# Shaping an antibody Fv against a DUF504 protein

The starting design is an antibody Fv that sits against helices, strands and loops of a DUF504 domain-containing protein from Flavobacteriia. All structures and binding effects here are computed, not measured.

Target: MSEISKVVKTQSVHDSVYDRAELVEKELIPAMKFPVEEVLLTEEERKQRARKIHRATSLGNLEKHKVHIVFEDNNGLKKTSTTIWAQTEKKIVLKGGNSIPVHRIWEVVI

Starting design: VH: QVQLQESGPGLVKPSETLSLTCTVSGFSVSRYDLHWVRQAPGKGLEWLGVIYRQGKTYYNTPFTSRLTISVDTSKNQFSLKLSSVTAADTAVYYCAREEPSSLDHWGQGTLVTVSS VL: EIVLTQSPDFQSVTPKEKVTITCRASQSVDNLLHWYQQKPDQSPKLLIKNAKKLESGIPSRFSGSGSGTDFTLTINSLEAEDAATYYCQQSGSEPDTFGQGTKLEIK

In silico complex, binder last:
Amino acid sequence: MSEISKVVKTQSVHDSVYDRAELVEKELIPAMKFPVEEVLLTEEERKQRARKIHRATSLGNLEKHKVHIVFEDNNGLKKTSTTIWAQTEKKIVLKGGNSIPVHRIWEVVI
Amino acid sequence: QVQLQESGPGLVKPSETLSLTCTVSGFSVSRYDLHWVRQAPGKGLEWLGVIYRQGKTYYNTPFTSRLTISVDTSKNQFSLKLSSVTAADTAVYYCAREEPSSLDHWGQGTLVTVSS
Amino acid sequence: EIVLTQSPDFQSVTPKEKVTITCRASQSVDNLLHWYQQKPDQSPKLLIKNAKKLESGIPSRFSGSGSGTDFTLTINSLEAEDAATYYCQQSGSEPDTFGQGTKLEIK
Repeated sequence: MSEISKVVKTQSVHDSVYDRAELVEKELIPAMKFPVEEVLLTEEERKQRARKIHRATSLGNLEKHKVHIVFEDNNGLKKTSTTIWAQTEKKIVLKGGNSIPVHRIWEVVI
Repeated sequence: QVQLQESGPGLVKPSETLSLTCTVSGFSVSRYDLHWVRQAPGKGLEWLGVIYRQGKTYYNTPFTSRLTISVDTSKNQFSLKLSSVTAADTAVYYCAREEPSSLDHWGQGTLVTVSS
Repeated sequence: EIVLTQSPDFQSVTPKEKVTITCRASQSVDNLLHWYQQKPDQSPKLLIKNAKKLESGIPSRFSGSGSGTDFTLTINSLEAEDAATYYCQQSGSEPDTFGQGTKLEIK
């Protein structure tokens, strides 16, 4: 797991994690288990994630815009296409009420 | 090795549509958020809009009715169309790539003059 | 929309002097403030990203500071090649906006 984080520091992170992530339906998320480890190694990466979550939440609430959320549970990289309804301190809330812990989100693609 | 290059007509008549293409190399247009910025002669930079990786656009308020930004992934290009132009639209037009939130690479710019 | 106000608009400076340019945002942009250099007849070039992080290939005499609403670009020991117009840009809230620019000339 830390080896994946090391690779993600390059410009190619968008090519790597997004492409490797398995597309799943958001309804499968409640059955997933999320490790406690933060997937992003640097504060700047975490701030950029927060920026994208904020923009995606705004677009979802105003225009019902769907985004791709790339995240990692205990079984590997996944992505889902949905609207972000809200963000709490520790999680995002998706259309339909399911949630993903922020520290397991690699990126939000608008 | 990342490069962006604007192309299109340098002269456009008033009331017509300004159409520009940004051809990129060293990255895929489908992987980045992509911006257009312009600069009127002797003036500052003016942000026009963005096309996000999944295709959503956001246009600066003065341009919401006239501006279209689109992507052609098969040609690795993205484009700008600005309808109903006037002399006020005379500017150097830049395409730029966002990574992660700053505009890290810019095209060389192309001057478009709106004149009859 | 977030207005960015730069100061000064224009400054004539002597080589090797320290130069400070400020950018004030009308509301907080956190650290999502970037600095660009534009030389005559050239496209803008990214200098500083996220308020403080020097872009690869930019000389270490350039530095950035601030967060929230008040930001500063500093050039320690100005070189003749630094004569240019400098812009701040925020990416914290759509629409993205630029400051009006600060033109530096060499005496």

Numbering is sequential along each chain. Binder residues carry the label VH or VL, and unlabelled residues belong to the target.

Acidic binder residues meet a basic target helix: VH E98 pairs with R51, VH D33 with K52, and VL E94 and VL D96 with R55. Elsewhere the charges are reversed, with VH R31 meeting D15 and D19, VH R53 meeting E107, and VH K56 meeting E63. CDR-H2 also lies against the target's C-terminus. Each mutant is built on the best design so far, called the parent.

## 1. VH R53M + VL N50Y

VH R53M + VL N50Y, when placed in the parent, seems unfavorable to predicted binding. In CDR-H2, VH R53 pairs with target E107, hydrogen-bonds to H14 and rests on V109, although it lies near the like-charged K52. In CDR-L2, VL N50 hydrogen-bonds to Q48. The mutant cannot be placed reliably, and the edits' effects cannot be separated. Neither is kept.

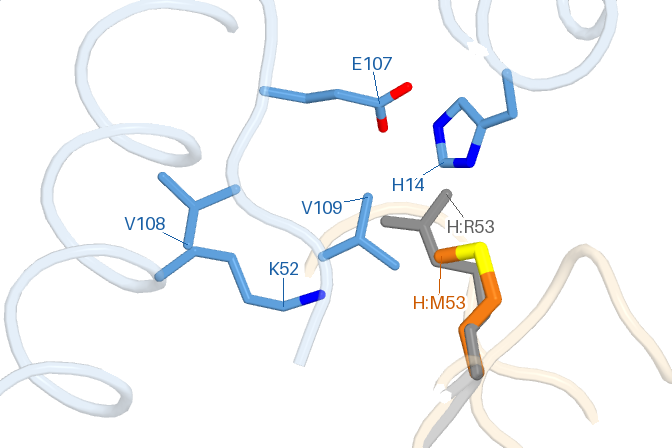
VH R53M is overlaid on the parent's pose near target H14, K52, E107 and V109, with the old side chain gray, the new one orange and target residues blue. Dashes in these pictures mark polar contacts in a single prediction; the text counts only contacts that most of the models share.

## 2. VH P100M

In terms of predicted binding, VH P100M is a large improvement over the parent. The CDR-H3 proline touches target Q48, whereas methionine lies along E44, E45 and Q48. The pose shifts, and VL K53 gains a salt bridge to E44. The longer, flexible side chain probably covers the helix better, though freeing the backbone from proline may also help. This mutant becomes the parent.

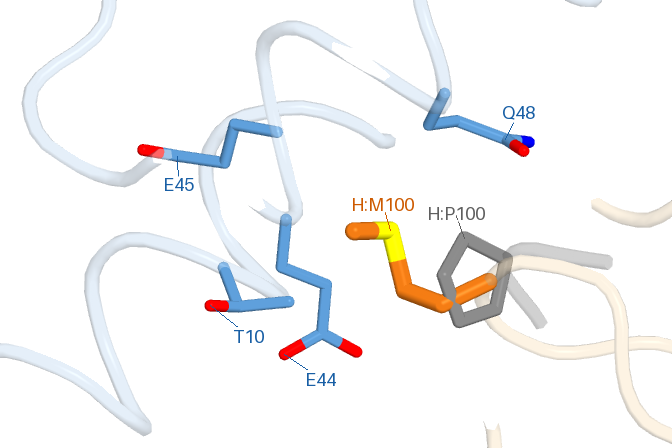
VH P100M is shown with target E44, E45 and Q48.

## 3. VH R53T

The binder with VH R53T is expected to bind far less avidly than the parent. Arginine pairs with target E107 and leans on V109, while the threonine mutant has no dependable pose. A short, neutral side chain presumably cannot replace that reach and charge. The parent stays.

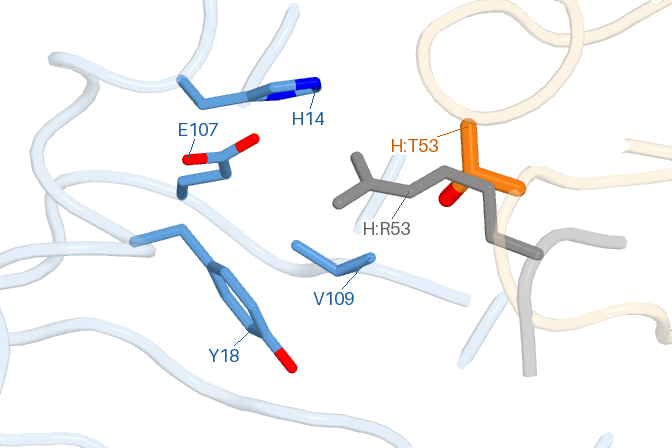
VH R53T is shown with target H14, Y18, E107 and V109.

## 4. VH R53T + VH Q54N

With VH R53T + VH Q54N, predicted binding worsens sharply. In the parent, VH Q54 nestles against target H68, V109 and I110, and its backbone hydrogen-bonds to that of I110. The mutant's contacts are uncertain. Since VH R53T is already very costly alone, this pair says little about shortening the glutamine. Both edits are dropped.

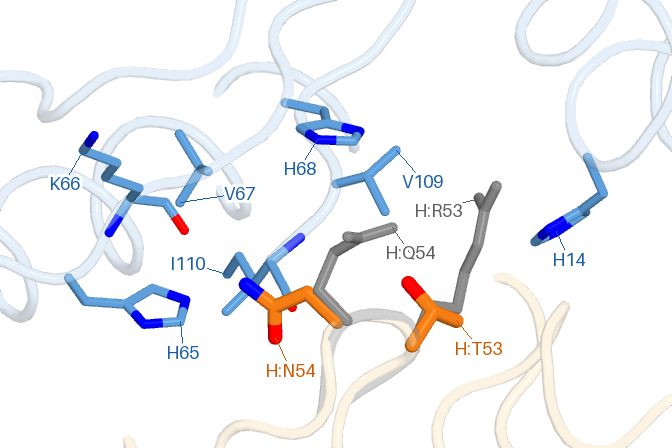
VH R53T + VH Q54N is overlaid on the parent's pose near target H14, H68, V109 and I110.

## 5. VH R31D

When VH R31D is present, the binder's hold is predicted to loosen greatly. The CDR-H1 arginine forms salt bridges with target D15 and D19, whereas aspartate puts a negative charge beside D15. Lost attraction and added repulsion probably outweigh the contacts gained elsewhere, with E44, K47 and Q48. Arginine is retained.

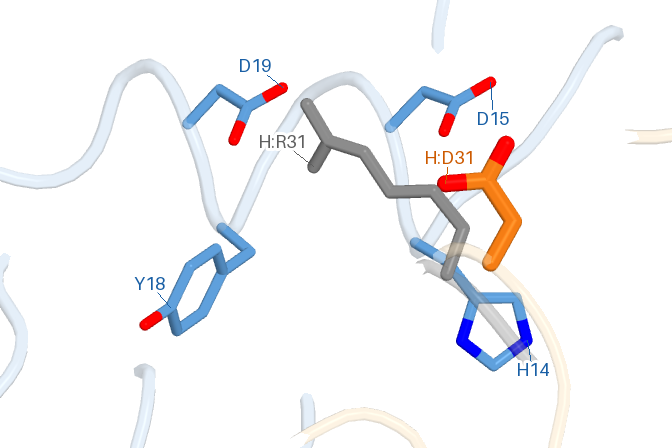
VH R31D is shown with target H14, D15, Y18 and D19.

## 6. VH R31I + VH D33E

Placed in the parent, VH R31I + VH D33E appears highly unfavorable to computed binding. Isoleucine removes the charge facing target D15 and D19, while glutamate lengthens the CDR-H1 side chain that pairs with K52. Either could disturb the charge pairing, but no trustworthy pose emerges to show how. The parent is unchanged.

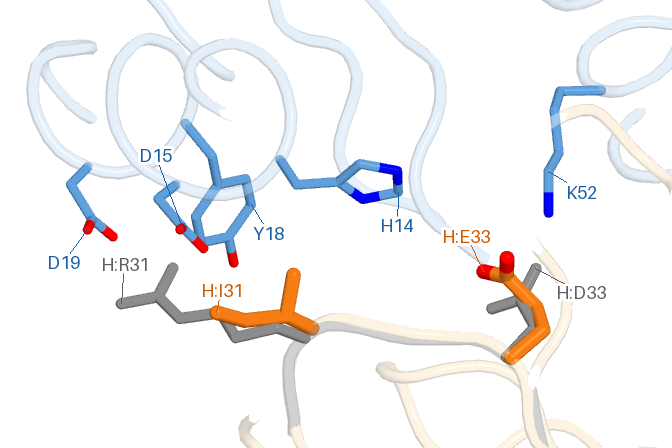
VH R31I + VH D33E is overlaid on the parent's pose near target D15, D19 and K52.

## 7. VH R53F

For predicted binding, VH R53F is a long step backward from the parent. Phenylalanine could in principle cover target V109, as arginine does, but cannot form the salt bridge to E107. Its placement is unresolved. Together with the threonine result, this suggests that bulk cannot substitute for a long, positive side chain. The edit is set aside.

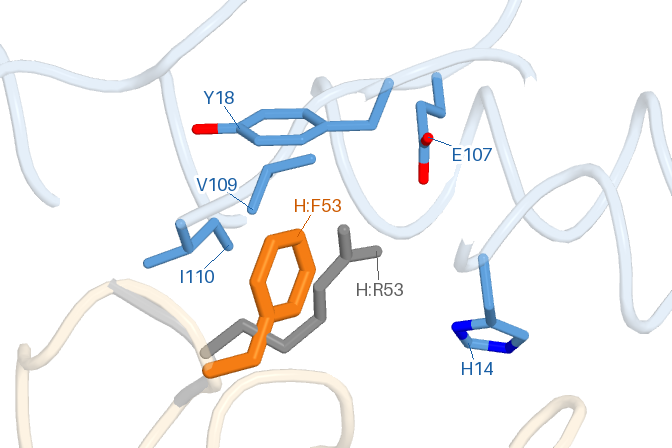
VH R53F is overlaid on the parent's pose near target H14, E107 and V109.

## 8. VL G92L

The binder with VL G92L is predicted to bind more avidly than the parent. The CDR-L3 glycine only grazes target R55, and leucine brushes R51, H54 and R55. Nearby, VL N31 gains contact with K47. Leucine may add some cover over the helix, but such light contacts do not fully explain the gain. The edit is carried forward.

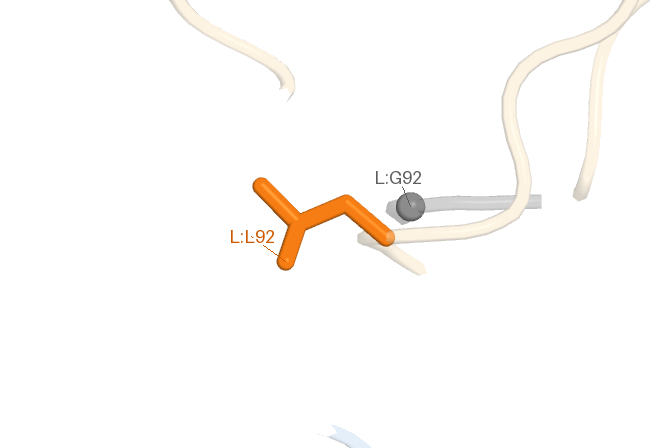
VL G92L is shown with no target residue close enough to be drawn.

## 9. VL N31S + VL L32Y

With VL N31S + VL L32Y in CDR-L1, computed binding improves. Serine hydrogen-bonds to target K47, which asparagine merely touches. Tyrosine keeps leucine's contact with R51, lies against K47 and hydrogen-bonds to the K47 backbone. VL L92 also gains a backbone hydrogen bond with R55. An aromatic ring with a polar tip plausibly suits these long basic side chains, but the gain belongs to the pair. Both edits enter the parent.

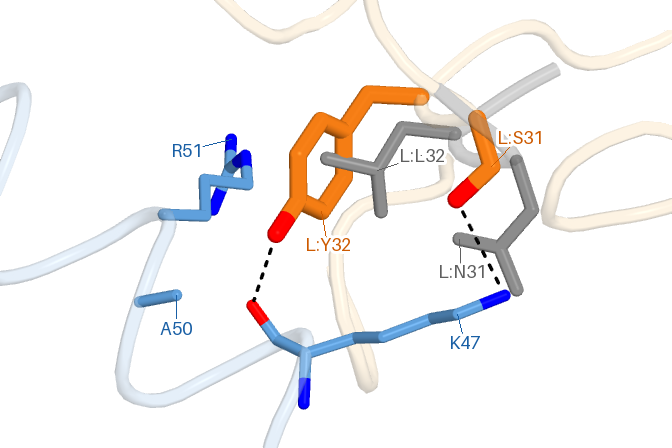
VL N31S + VL L32Y is shown with target K47, A50 and R51.

## 10. VL E94M

When VL E94M is present, the binder's predicted hold stays about the same. In this parent, the CDR-L3 glutamate rests against target R55 without the salt bridge of the starting design. Methionine keeps that contact and reaches L59. The extra nonpolar contact may just offset the loss of a negative charge near a basic helix. The edit is not kept.

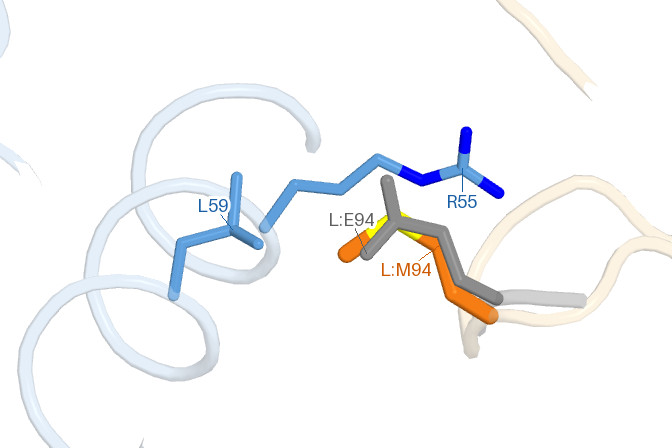
VL E94M is shown with target R55 and L59.

## 11. VH Y52I

VH Y52I, placed in the parent, seems strongly unfavorable to modelled binding. The CDR-H2 tyrosine hydrogen-bonds to target R55 and sits against I110, and isoleucine keeps only the latter contact. VH Q54 also loses its packing and backbone bond with I110, and VH R31 its salt bridge to D19. New contacts from VH R53 to H14 and VH Y58 to I110 apparently do not compensate. Tyrosine, which may hold the neighboring loops in register, stays.

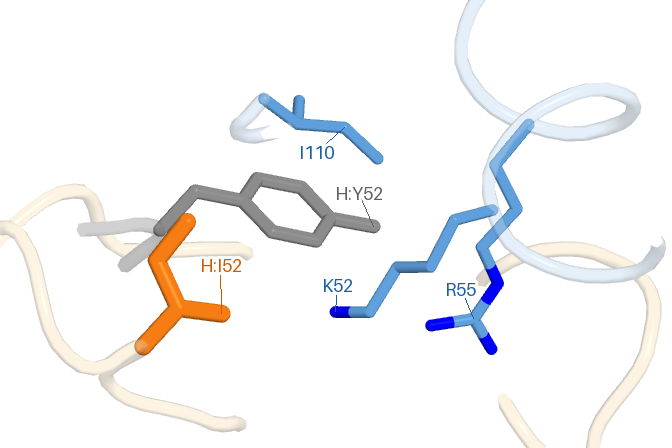
VH Y52I is shown with target K52, R55 and I110.

## 12. VL Y32E

In terms of predicted binding, VL Y32E is a step backward from the parent. Glutamate still touches target R51 and adds a salt bridge to it, but gives up tyrosine's contacts with K47. A salt bridge from VL K49 to E44 and a hydrogen bond from VL S91 to R51 also disappear. The ring's fit seems worth more here than a matching charge, and tyrosine remains.

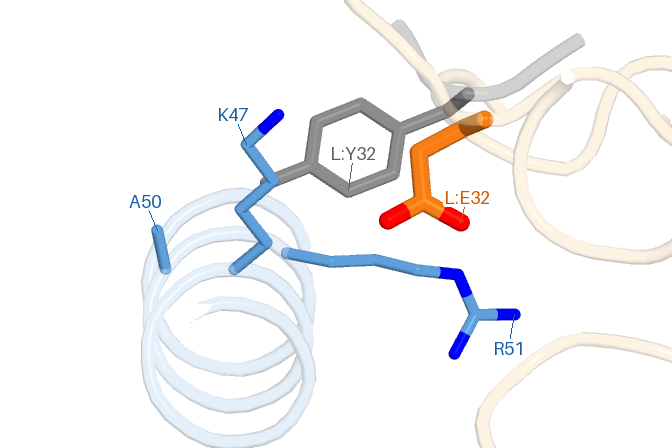
VL Y32E is shown with target K47, A50 and R51.

## 13. VH S101R

The binder with VH S101R is expected to bind much less avidly than the parent. The CDR-H3 serine tucks against target R51 and makes a backbone hydrogen bond with Q48. The mutant has no reliable pose, but arginine would plausibly crowd this spot and bring positive charge to an already basic helix. Serine is retained.

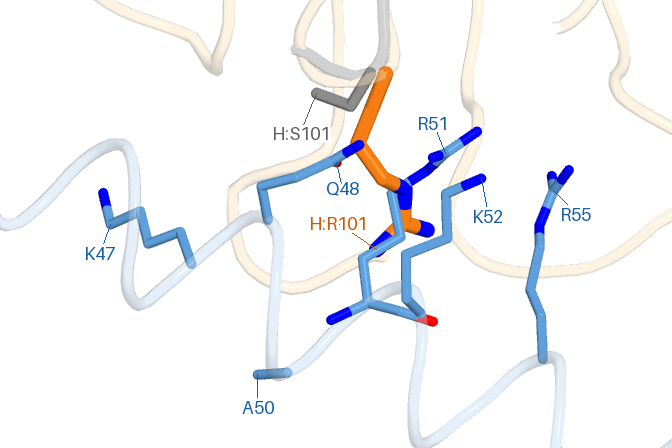
VH S101R is overlaid on the parent's pose near target Q48, R51, K52 and R55.

## 14. VH D33P + VL S31R

With VH D33P + VL S31R, modelled binding worsens greatly. Proline removes the acid that pairs with target K52 and may distort CDR-H1. Arginine replaces the serine bonded to K47 with a potentially repulsive charge. The new contacts are uncertain, and neither edit can be blamed alone. Both are discarded.

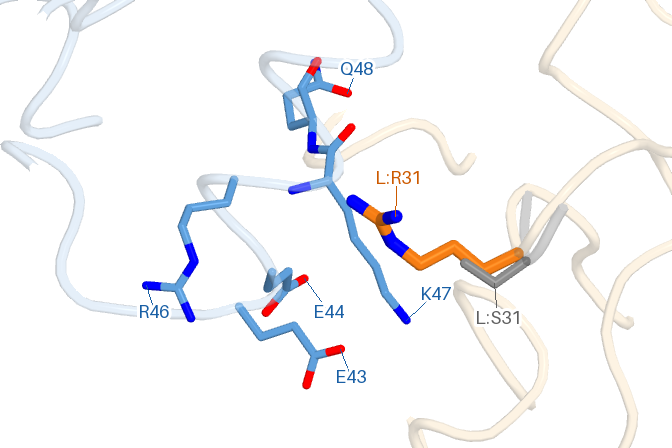
VL S31R is overlaid on the parent's pose near target E44, K47 and Q48.

## 15. VL S31G

When VL S31G is present, the binder's hold is predicted to stay much the same. Glycine loses serine's hydrogen bond and scarcely reaches target K47, so that bond seems to contribute little. This hints that tyrosine drives the gain in mutant 9, although removing asparagine could also matter. The parent stands.

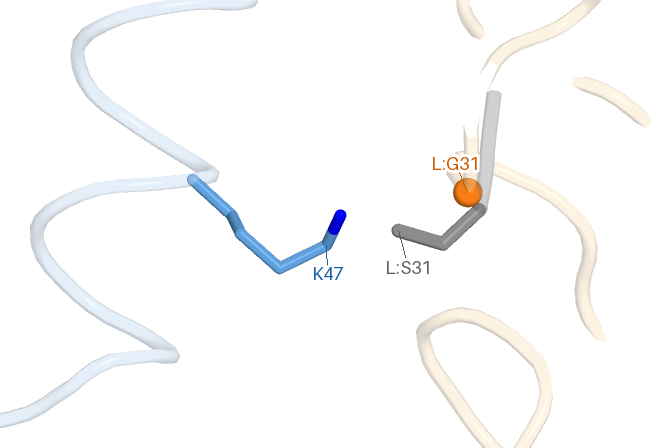
VL S31G is shown with target K47.

## The resulting design

The best design is mutant 9, which carries VH P100M + VL N31S + VL L32Y + VL G92L. It is predicted to bind far better than the starting design, and its interface is modelled with confidence.

Final design: VH: QVQLQESGPGLVKPSETLSLTCTVSGFSVSRYDLHWVRQAPGKGLEWLGVIYRQGKTYYNTPFTSRLTISVDTSKNQFSLKLSSVTAADTAVYYCAREEMSSLDHWGQGTLVTVSS VL: EIVLTQSPDFQSVTPKEKVTITCRASQSVDSYLHWYQQKPDQSPKLLIKNAKKLESGIPSRFSGSGSGTDFTLTINSLEAEDAATYYCQQSLSEPDTFGQGTKLEIK

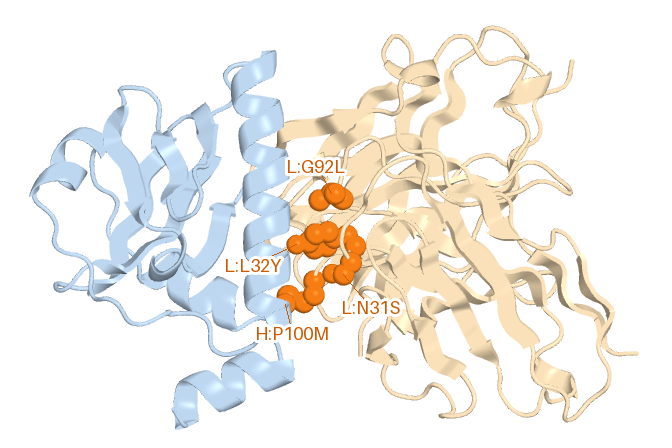
The whole final complex shows the target in pale blue and the binder in pale orange, with side chains that differ from the start as orange spheres.

## What this target wants from a binder

The predictions favor charges matched to each patch. Arginines at VH 31 and VH 53 face the target's D15/D19 patch and E107, respectively. Acids at VH 33, VH 98 and VL 96 meet K52, R51 and R55, while VH Q54 and VH K56 cover the C-terminus, although none of these is tested alone.

Along the target helix, the predictions favor methionine at VH 100, leucine at VL 92, and tyrosines that both pack and hydrogen-bond at VH 52 and VL 32. Small side chains appear to suit VH 101 and VL 31, and VL 94 accepts glutamate or methionine.

They disfavor an acid at VH 31, a neutral residue at VH 53, arginine at VH 101, and trading either tyrosine's fit for a smaller side chain, even one that makes a new salt bridge.